The target was a DUF600 family protein from Microbacteriaceae.

Target sequence: MDQEQVLAELIESWVSLALEYSDGAPDLTRIFVYAASERDRTYANVFFEQDGSVIYASELRGVDADPDRTVAVQRFLLKDLKAAETRLRELGAPVPTQYRVAYDTVIRQLDMQLSHEPMYANHPAKIMEEGAEDWLDGRLRKIFGDDDAPAPNGN

Starting minibinder: MDKIIIRFPDELIIFMSPFDPDEPVSDEDLDEAIDIARENGYGPIAISNVTIRKAEIGGKNYNVFIFRR

All structures and binding effects described here were predicted by computation, not measured in a laboratory.

## Round 1: positions 5 and 7

The binder mutations I to V at position 5 and R to Q at position 7 came out behind the starting baseline in the prediction. Valine kept isoleucine's contacts, and both positions still formed backbone hydrogen bonds with the target strand at L110, M112 and L114. Neutral glutamine, however, lost the salt bridge to target D111, a likely cost.

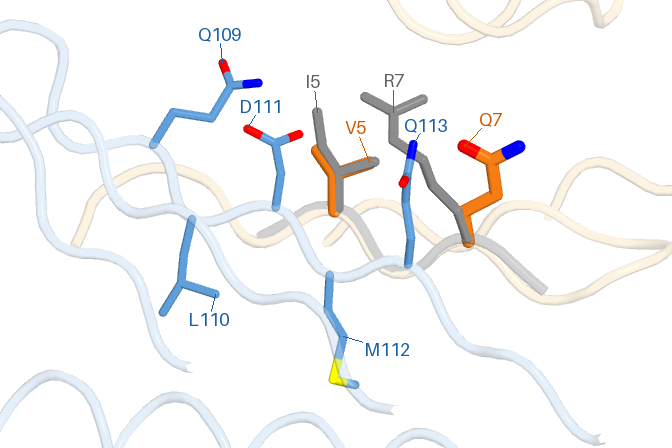
I to V at position 5 and R to Q at position 7, with old side chains gray, new ones orange and target Q109 through Q113 blue. Dashes in these pictures mark polar contacts in a single prediction; a bond that most other predictions lack is treated as absent in the text.

## Round 2: positions 3 and 5

With K to I at position 3 and I to R at position 5, the modelled interaction got much weaker. Arginine gained a salt bridge to target D111, but both positions let go of target Q109, and several links to target R108 disappeared. The new charge pair apparently could not compensate.

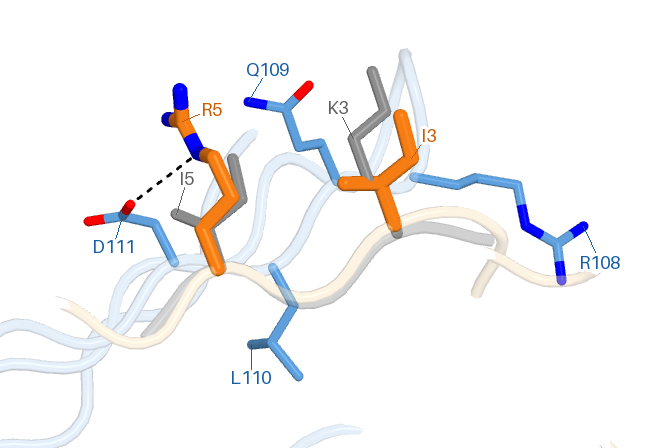
K to I at position 3 and I to R at position 5, beside target R108 through D111.

## Round 3: positions 5 and 56

I to K at position 5 and E to R at position 56 made the modelled interface deteriorate sharply. Binder I5 had rested against target Q109 and D111, while E56 made a backbone hydrogen bond to target Q5. The variant could not be placed reliably, leaving its contacts unknown.

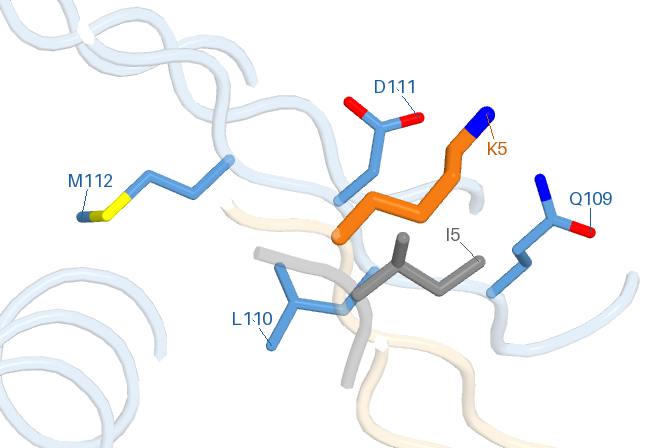
I to K at position 5, with target Q109 through M112.

## Round 4: positions 4, 55 and 57

Together, I to T at position 4, A to Y at position 55 and I to L at position 57 came out far behind in the prediction. Tyrosine added a hydrogen bond to target D2, but leucine lost target Q5 and E12. Threonine still touched target I11 and L110, hydrophobic neighbours that may suit its hydroxyl poorly.

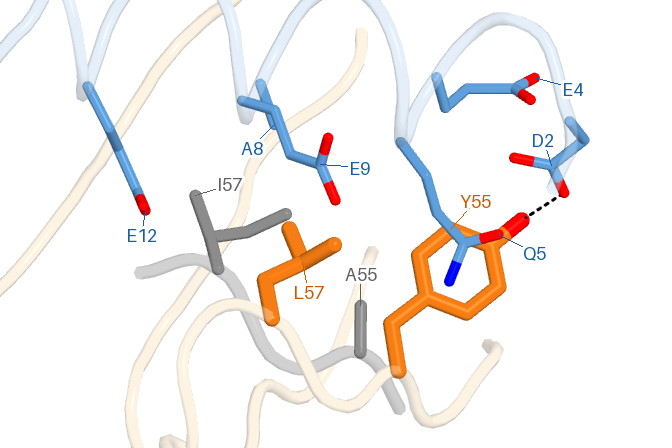
A to Y at position 55 and I to L at position 57, near target D2, Q5, A8 and E12.

## Round 5: positions 13 and 16

The modelled interface improved with I to V at position 13 and M to L at position 16, and this became the baseline. Valine still touched target E4, and position 16 had no consistent target contact before or after. Packing shifted elsewhere, with binder I6 replacing I4 against target I11, but the contacts gave no clear explanation.

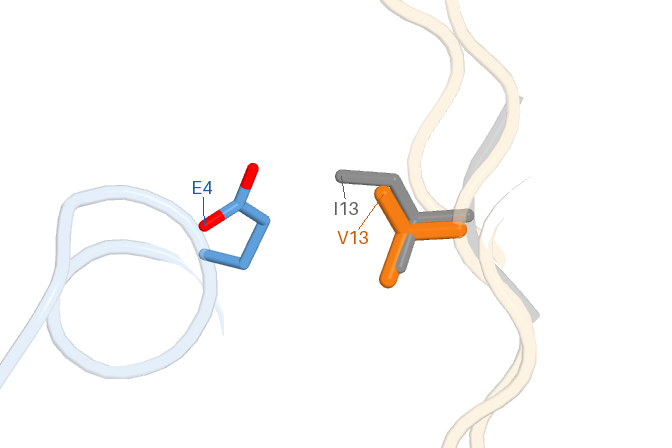
I to V at position 13, beside target E4.

## Round 6: positions 2 and 15

After D to N at position 2 and F to Y at position 15, the modelled interaction got far weaker. The binder sat differently, and position 2 lost its salt bridge and backbone bond to target R108. Position 15, formerly against target A8, now hydrogen-bonded to the backbone of target R108 and L110.

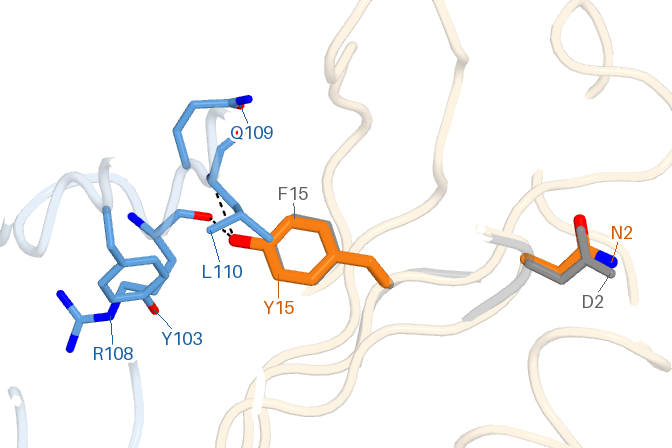
D to N at position 2 and F to Y at position 15, near target Y103, R108 and L110, with the old binder overlaid on the new pose.

## Round 7: positions 1 and 7

M to R at position 1 with R to K at position 7 fell far behind in the prediction. Methionine had nestled against target E12, V15, Y103 and L110, a largely hydrophobic patch that arginine abandoned. Lysine kept the backbone pairing but, despite its positive charge, missed the salt bridge to target D111.

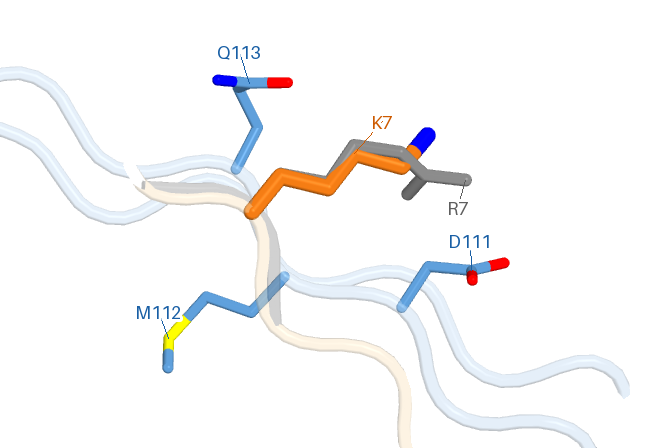
R to K at position 7, with target D111, M112 and Q113.

## Round 8: positions 5 and 6

Changing I to T at both positions 5 and 6 made the modelled interaction much weaker, with no dependable binding geometry. Binder I6 had lain among target L7, A8, I11, M112 and L114. Threonine keeps the branching that suits a strand, so lost hydrophobic surface was a plausible cause.

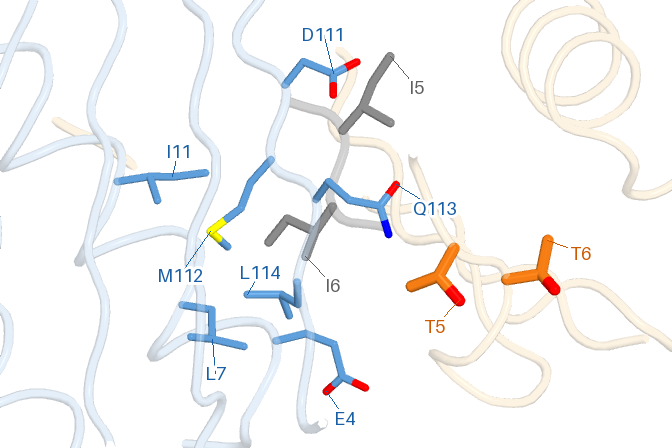
I to T at positions 5 and 6, overlaid on the earlier pose, near target L7, I11, D111 and M112.

## Round 9: positions 1 and 56

The modelled interface deteriorated with M to Q at position 1 and E to N at position 56. Asparagine preserved the backbone bond to target Q5. Glutamine, like arginine before it, left the patch around target V15 and Y103, and binder D2 again lost its backbone bond to target R108. Methionine seemed to anchor this end of the chain.

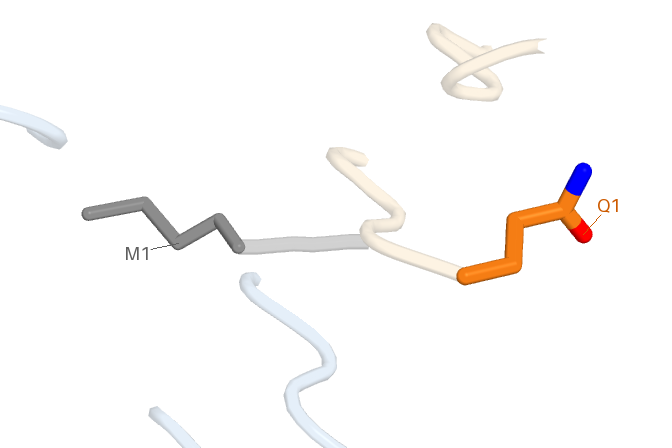
M to Q at position 1, with the old binder overlaid on the new pose and no target residue close enough to draw.

## Round 10: positions 2 and 9

D to L at position 2 and P to E at position 9 came out behind in the prediction. Glutamate added hydrogen bonds to target H116, which proline had only touched. Leucine, though, gave up the bonds to target R108, and binder M1 slipped off most of its patch, probably outweighing the gain.

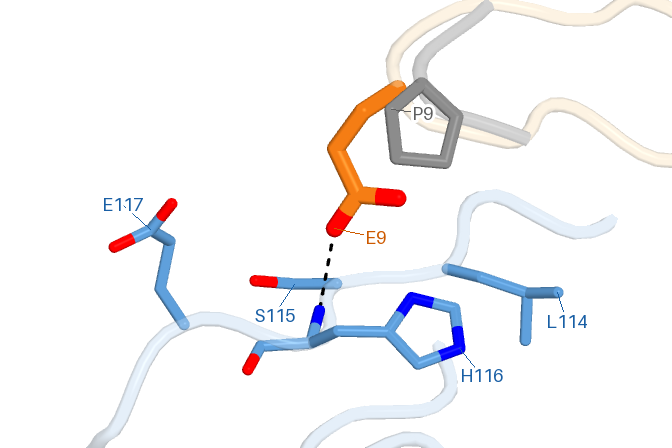
P to E at position 9, beside target L114 through E117.

## Round 11: positions 15, 55 and 57

With F to Y at position 15, A to Q at position 55 and I to N at position 57, the modelled interface deteriorated greatly. Tyrosine added a hydrogen bond to the target E4 backbone, while position 55 stayed marginal. Asparagine only grazed target Q5, A8, E9 and E12, where isoleucine had packed, suggesting that this helix face prefers a nonpolar partner despite its charges.

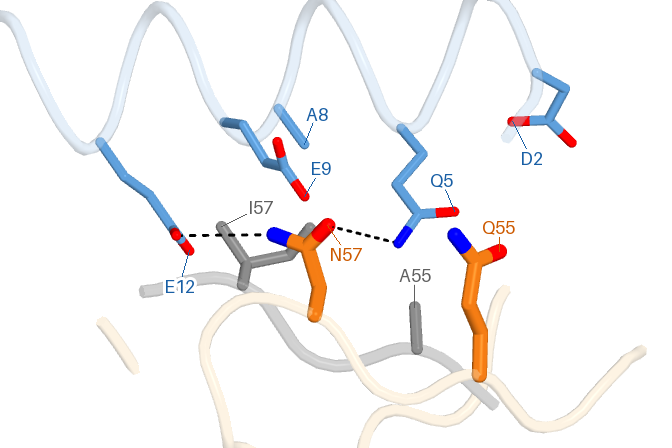
A to Q at position 55 and I to N at position 57, near target Q5, A8, E9 and E12.

## Round 12: positions 11, 53 and 55

E to N at position 11, R to H at position 53 and A to N at position 55 left the modelled interaction far weaker. Binder N11 removed a negative charge near target E4, and N55 hydrogen-bonded to target Q5. However, the shorter, mostly neutral histidine lost arginine's salt bridges to target D2 and E4, probably the larger effect.

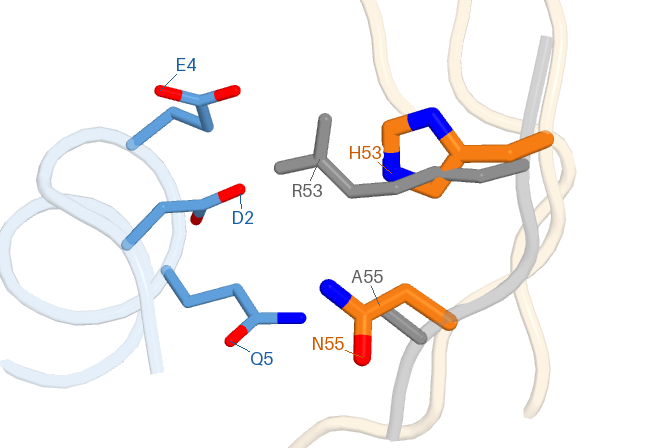
R to H at position 53 and A to N at position 55, with target D2, E4 and Q5.

## Round 13: positions 5 and 8

The prediction put I to W at position 5 with F to I at position 8 far behind. Binder F8 had touched target Q3, E4, L7 and L114, but no trustworthy arrangement emerged for the variant. Tryptophan, like lysine and threonine before it at position 5, came with a second mutation, so the cause remained unresolved.

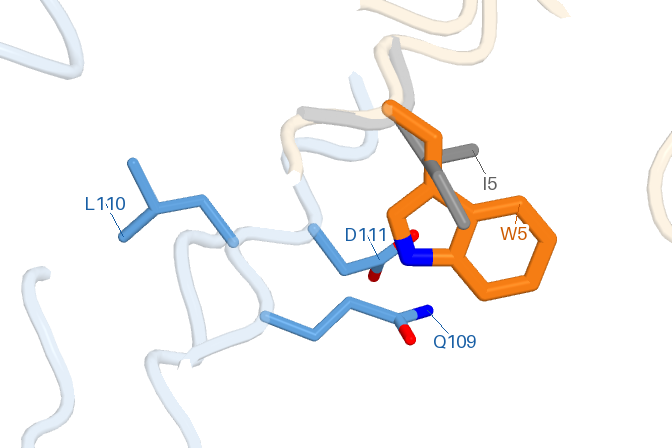
I to W at position 5, beside target Q109, L110 and D111.

## Round 14: positions 2, 3 and 8

The modelled interaction got weaker with D to I at position 2, K to A at position 3 and F to D at position 8. Isoleucine could not form the salt bridge to target R108, and alanine lost target Q109. Aspartate hydrogen-bonded to target H116 but surrendered the ring's packing against target Q3, E4 and L7.

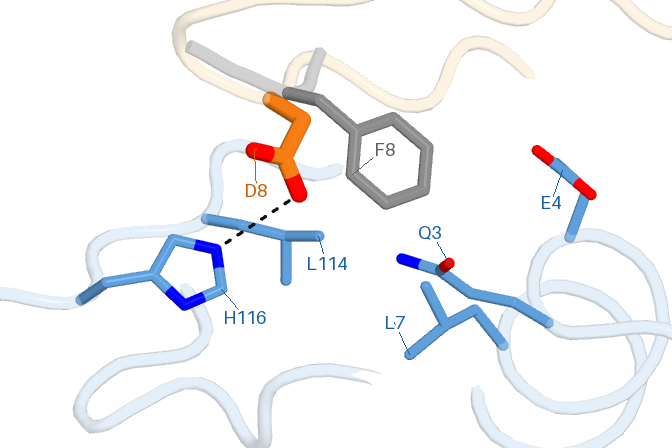
F to D at position 8, among target Q3, E4, L7, L114 and H116.

## Round 15: positions 9, 11 and 57

P to E at position 9, E to K at position 11 and I to V at position 57 came out ahead in the prediction and became the baseline. Glutamate again hydrogen-bonded to target H116, and valine retained target A8, E9 and E12. Lysine replaced a likely repulsion from target E4 with a salt bridge and hydrogen-bonded to target Q3. Better charge matching plausibly helped, although no mutation was tested alone.

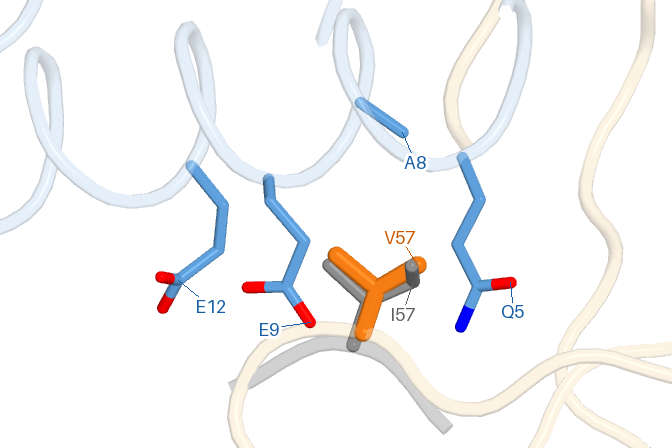
I to V at position 57, against target Q5, A8, E9 and E12.

## Round 16: positions 7 and 8

Following R to N at position 7 and F to L at position 8, the modelled interface deteriorated markedly. Asparagine lost the salt bridge to target D111 and the backbone bond to target L114, while leucine no longer reached target Q3 or L7. Binder E9 also lost its bonds to target H116, suggesting that this end of the strand had loosened.

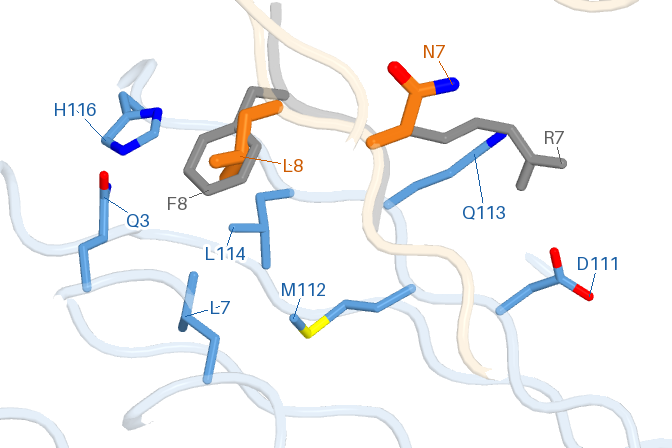
R to N at position 7 and F to L at position 8, near target Q3, L7, D111 and L114.

## Round 17: positions 1, 7 and 58

M to R at position 1, R to K at position 7 and G to K at position 58 made the modelled interaction much weaker. Position 58 traded a backbone bond to target E9 for packing there and a hydrogen bond to target S13. As in round 7, methionine's packing and the salt bridge to target D111 both vanished.

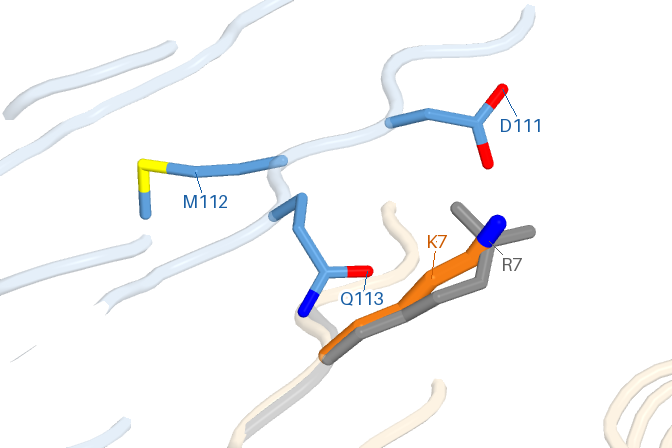
R to K at position 7, beside target D111, M112 and Q113.

## Round 18: positions 6 and 13

A variant with I to L at position 6 and V to R at position 13 came out far behind in the prediction. Arginine gained a salt bridge to target E4, but leucine lost target L7, A8, I11 and L114. Side-chain shape may therefore matter at position 6, along with hydrophobicity.

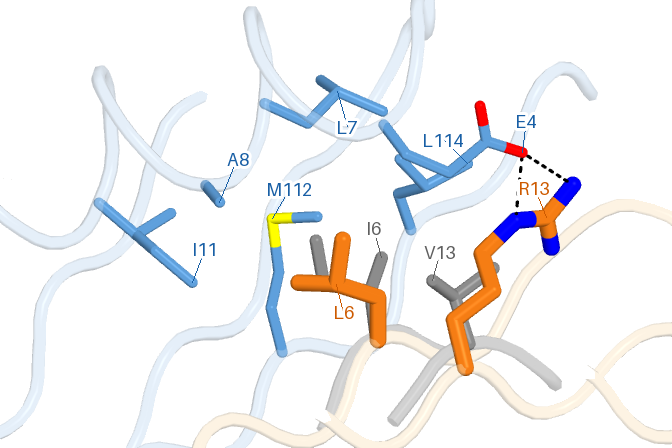
I to L at position 6 and V to R at position 13, near target E4, L7, I11 and M112.

## Round 19: positions 1 and 8

With M to R at position 1 and F to Y at position 8, the modelled interface deteriorated substantially. Tyrosine kept target L7 and L114 and hydrogen-bonded to target Q3, which binder K11 released. Arginine again vacated the patch around target V15 and Y103, making it the likelier cause.

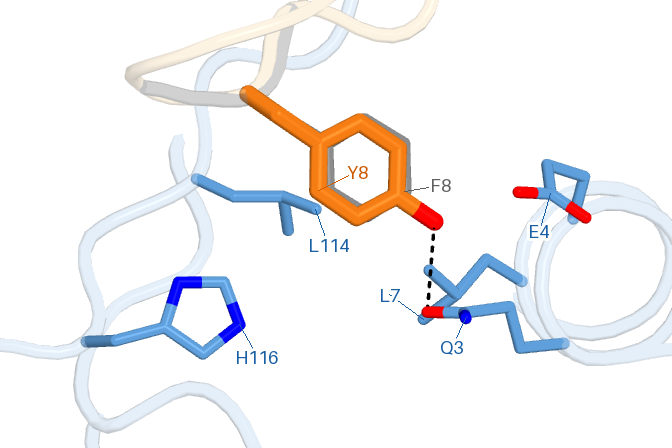
F to Y at position 8, among target Q3, L7, L114 and H116.

## The final design

The best design was that of round 15, which came out far ahead of the start in the prediction. It carried V13 and L16 from round 5, together with E9, K11 and V57.

Final sequence: MDKIIIRFEDKLVIFLSPFDPDEPVSDEDLDEAIDIARENGYGPIAISNVTIRKAEVGGKNYNVFIFRR

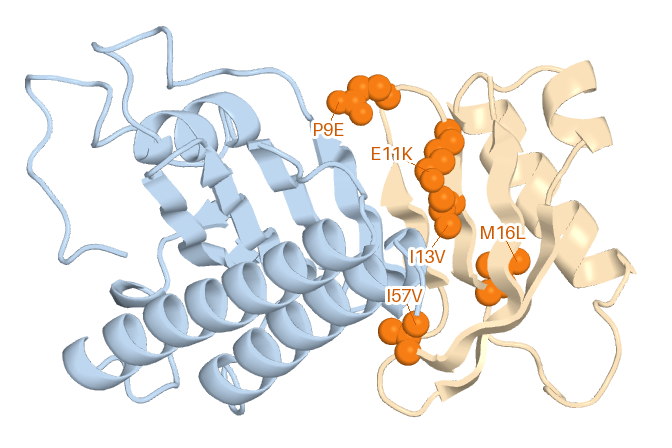
The final complex, with the target pale blue, the binder pale orange and side chains that differ from the start as orange spheres.

The predictions favored a binder strand, positions 3 to 7, paired backbone to backbone with target L110 through L114. Nonpolar binder side chains supported it: M1 against target V15 and Y103, I5 across target Q109 and D111, I6 and aromatic F8 between the target's helix and strand, and isoleucine or valine at 57 on the helix.

Around these, they favored complementary polar groups: binder D2 near target R108, binder R7 at target D111, binder E9 at target H116, and binder K11 and R53 by the acidic target E4. Because mutations always came in groups, these individual preferences remained inferences. The predictions argued against polar replacements at positions 1, 5, 6 and 57, against shortening the arginines at 7 and 53, and against gaining a hydrogen bond or salt bridge at the expense of the main hydrophobic contacts.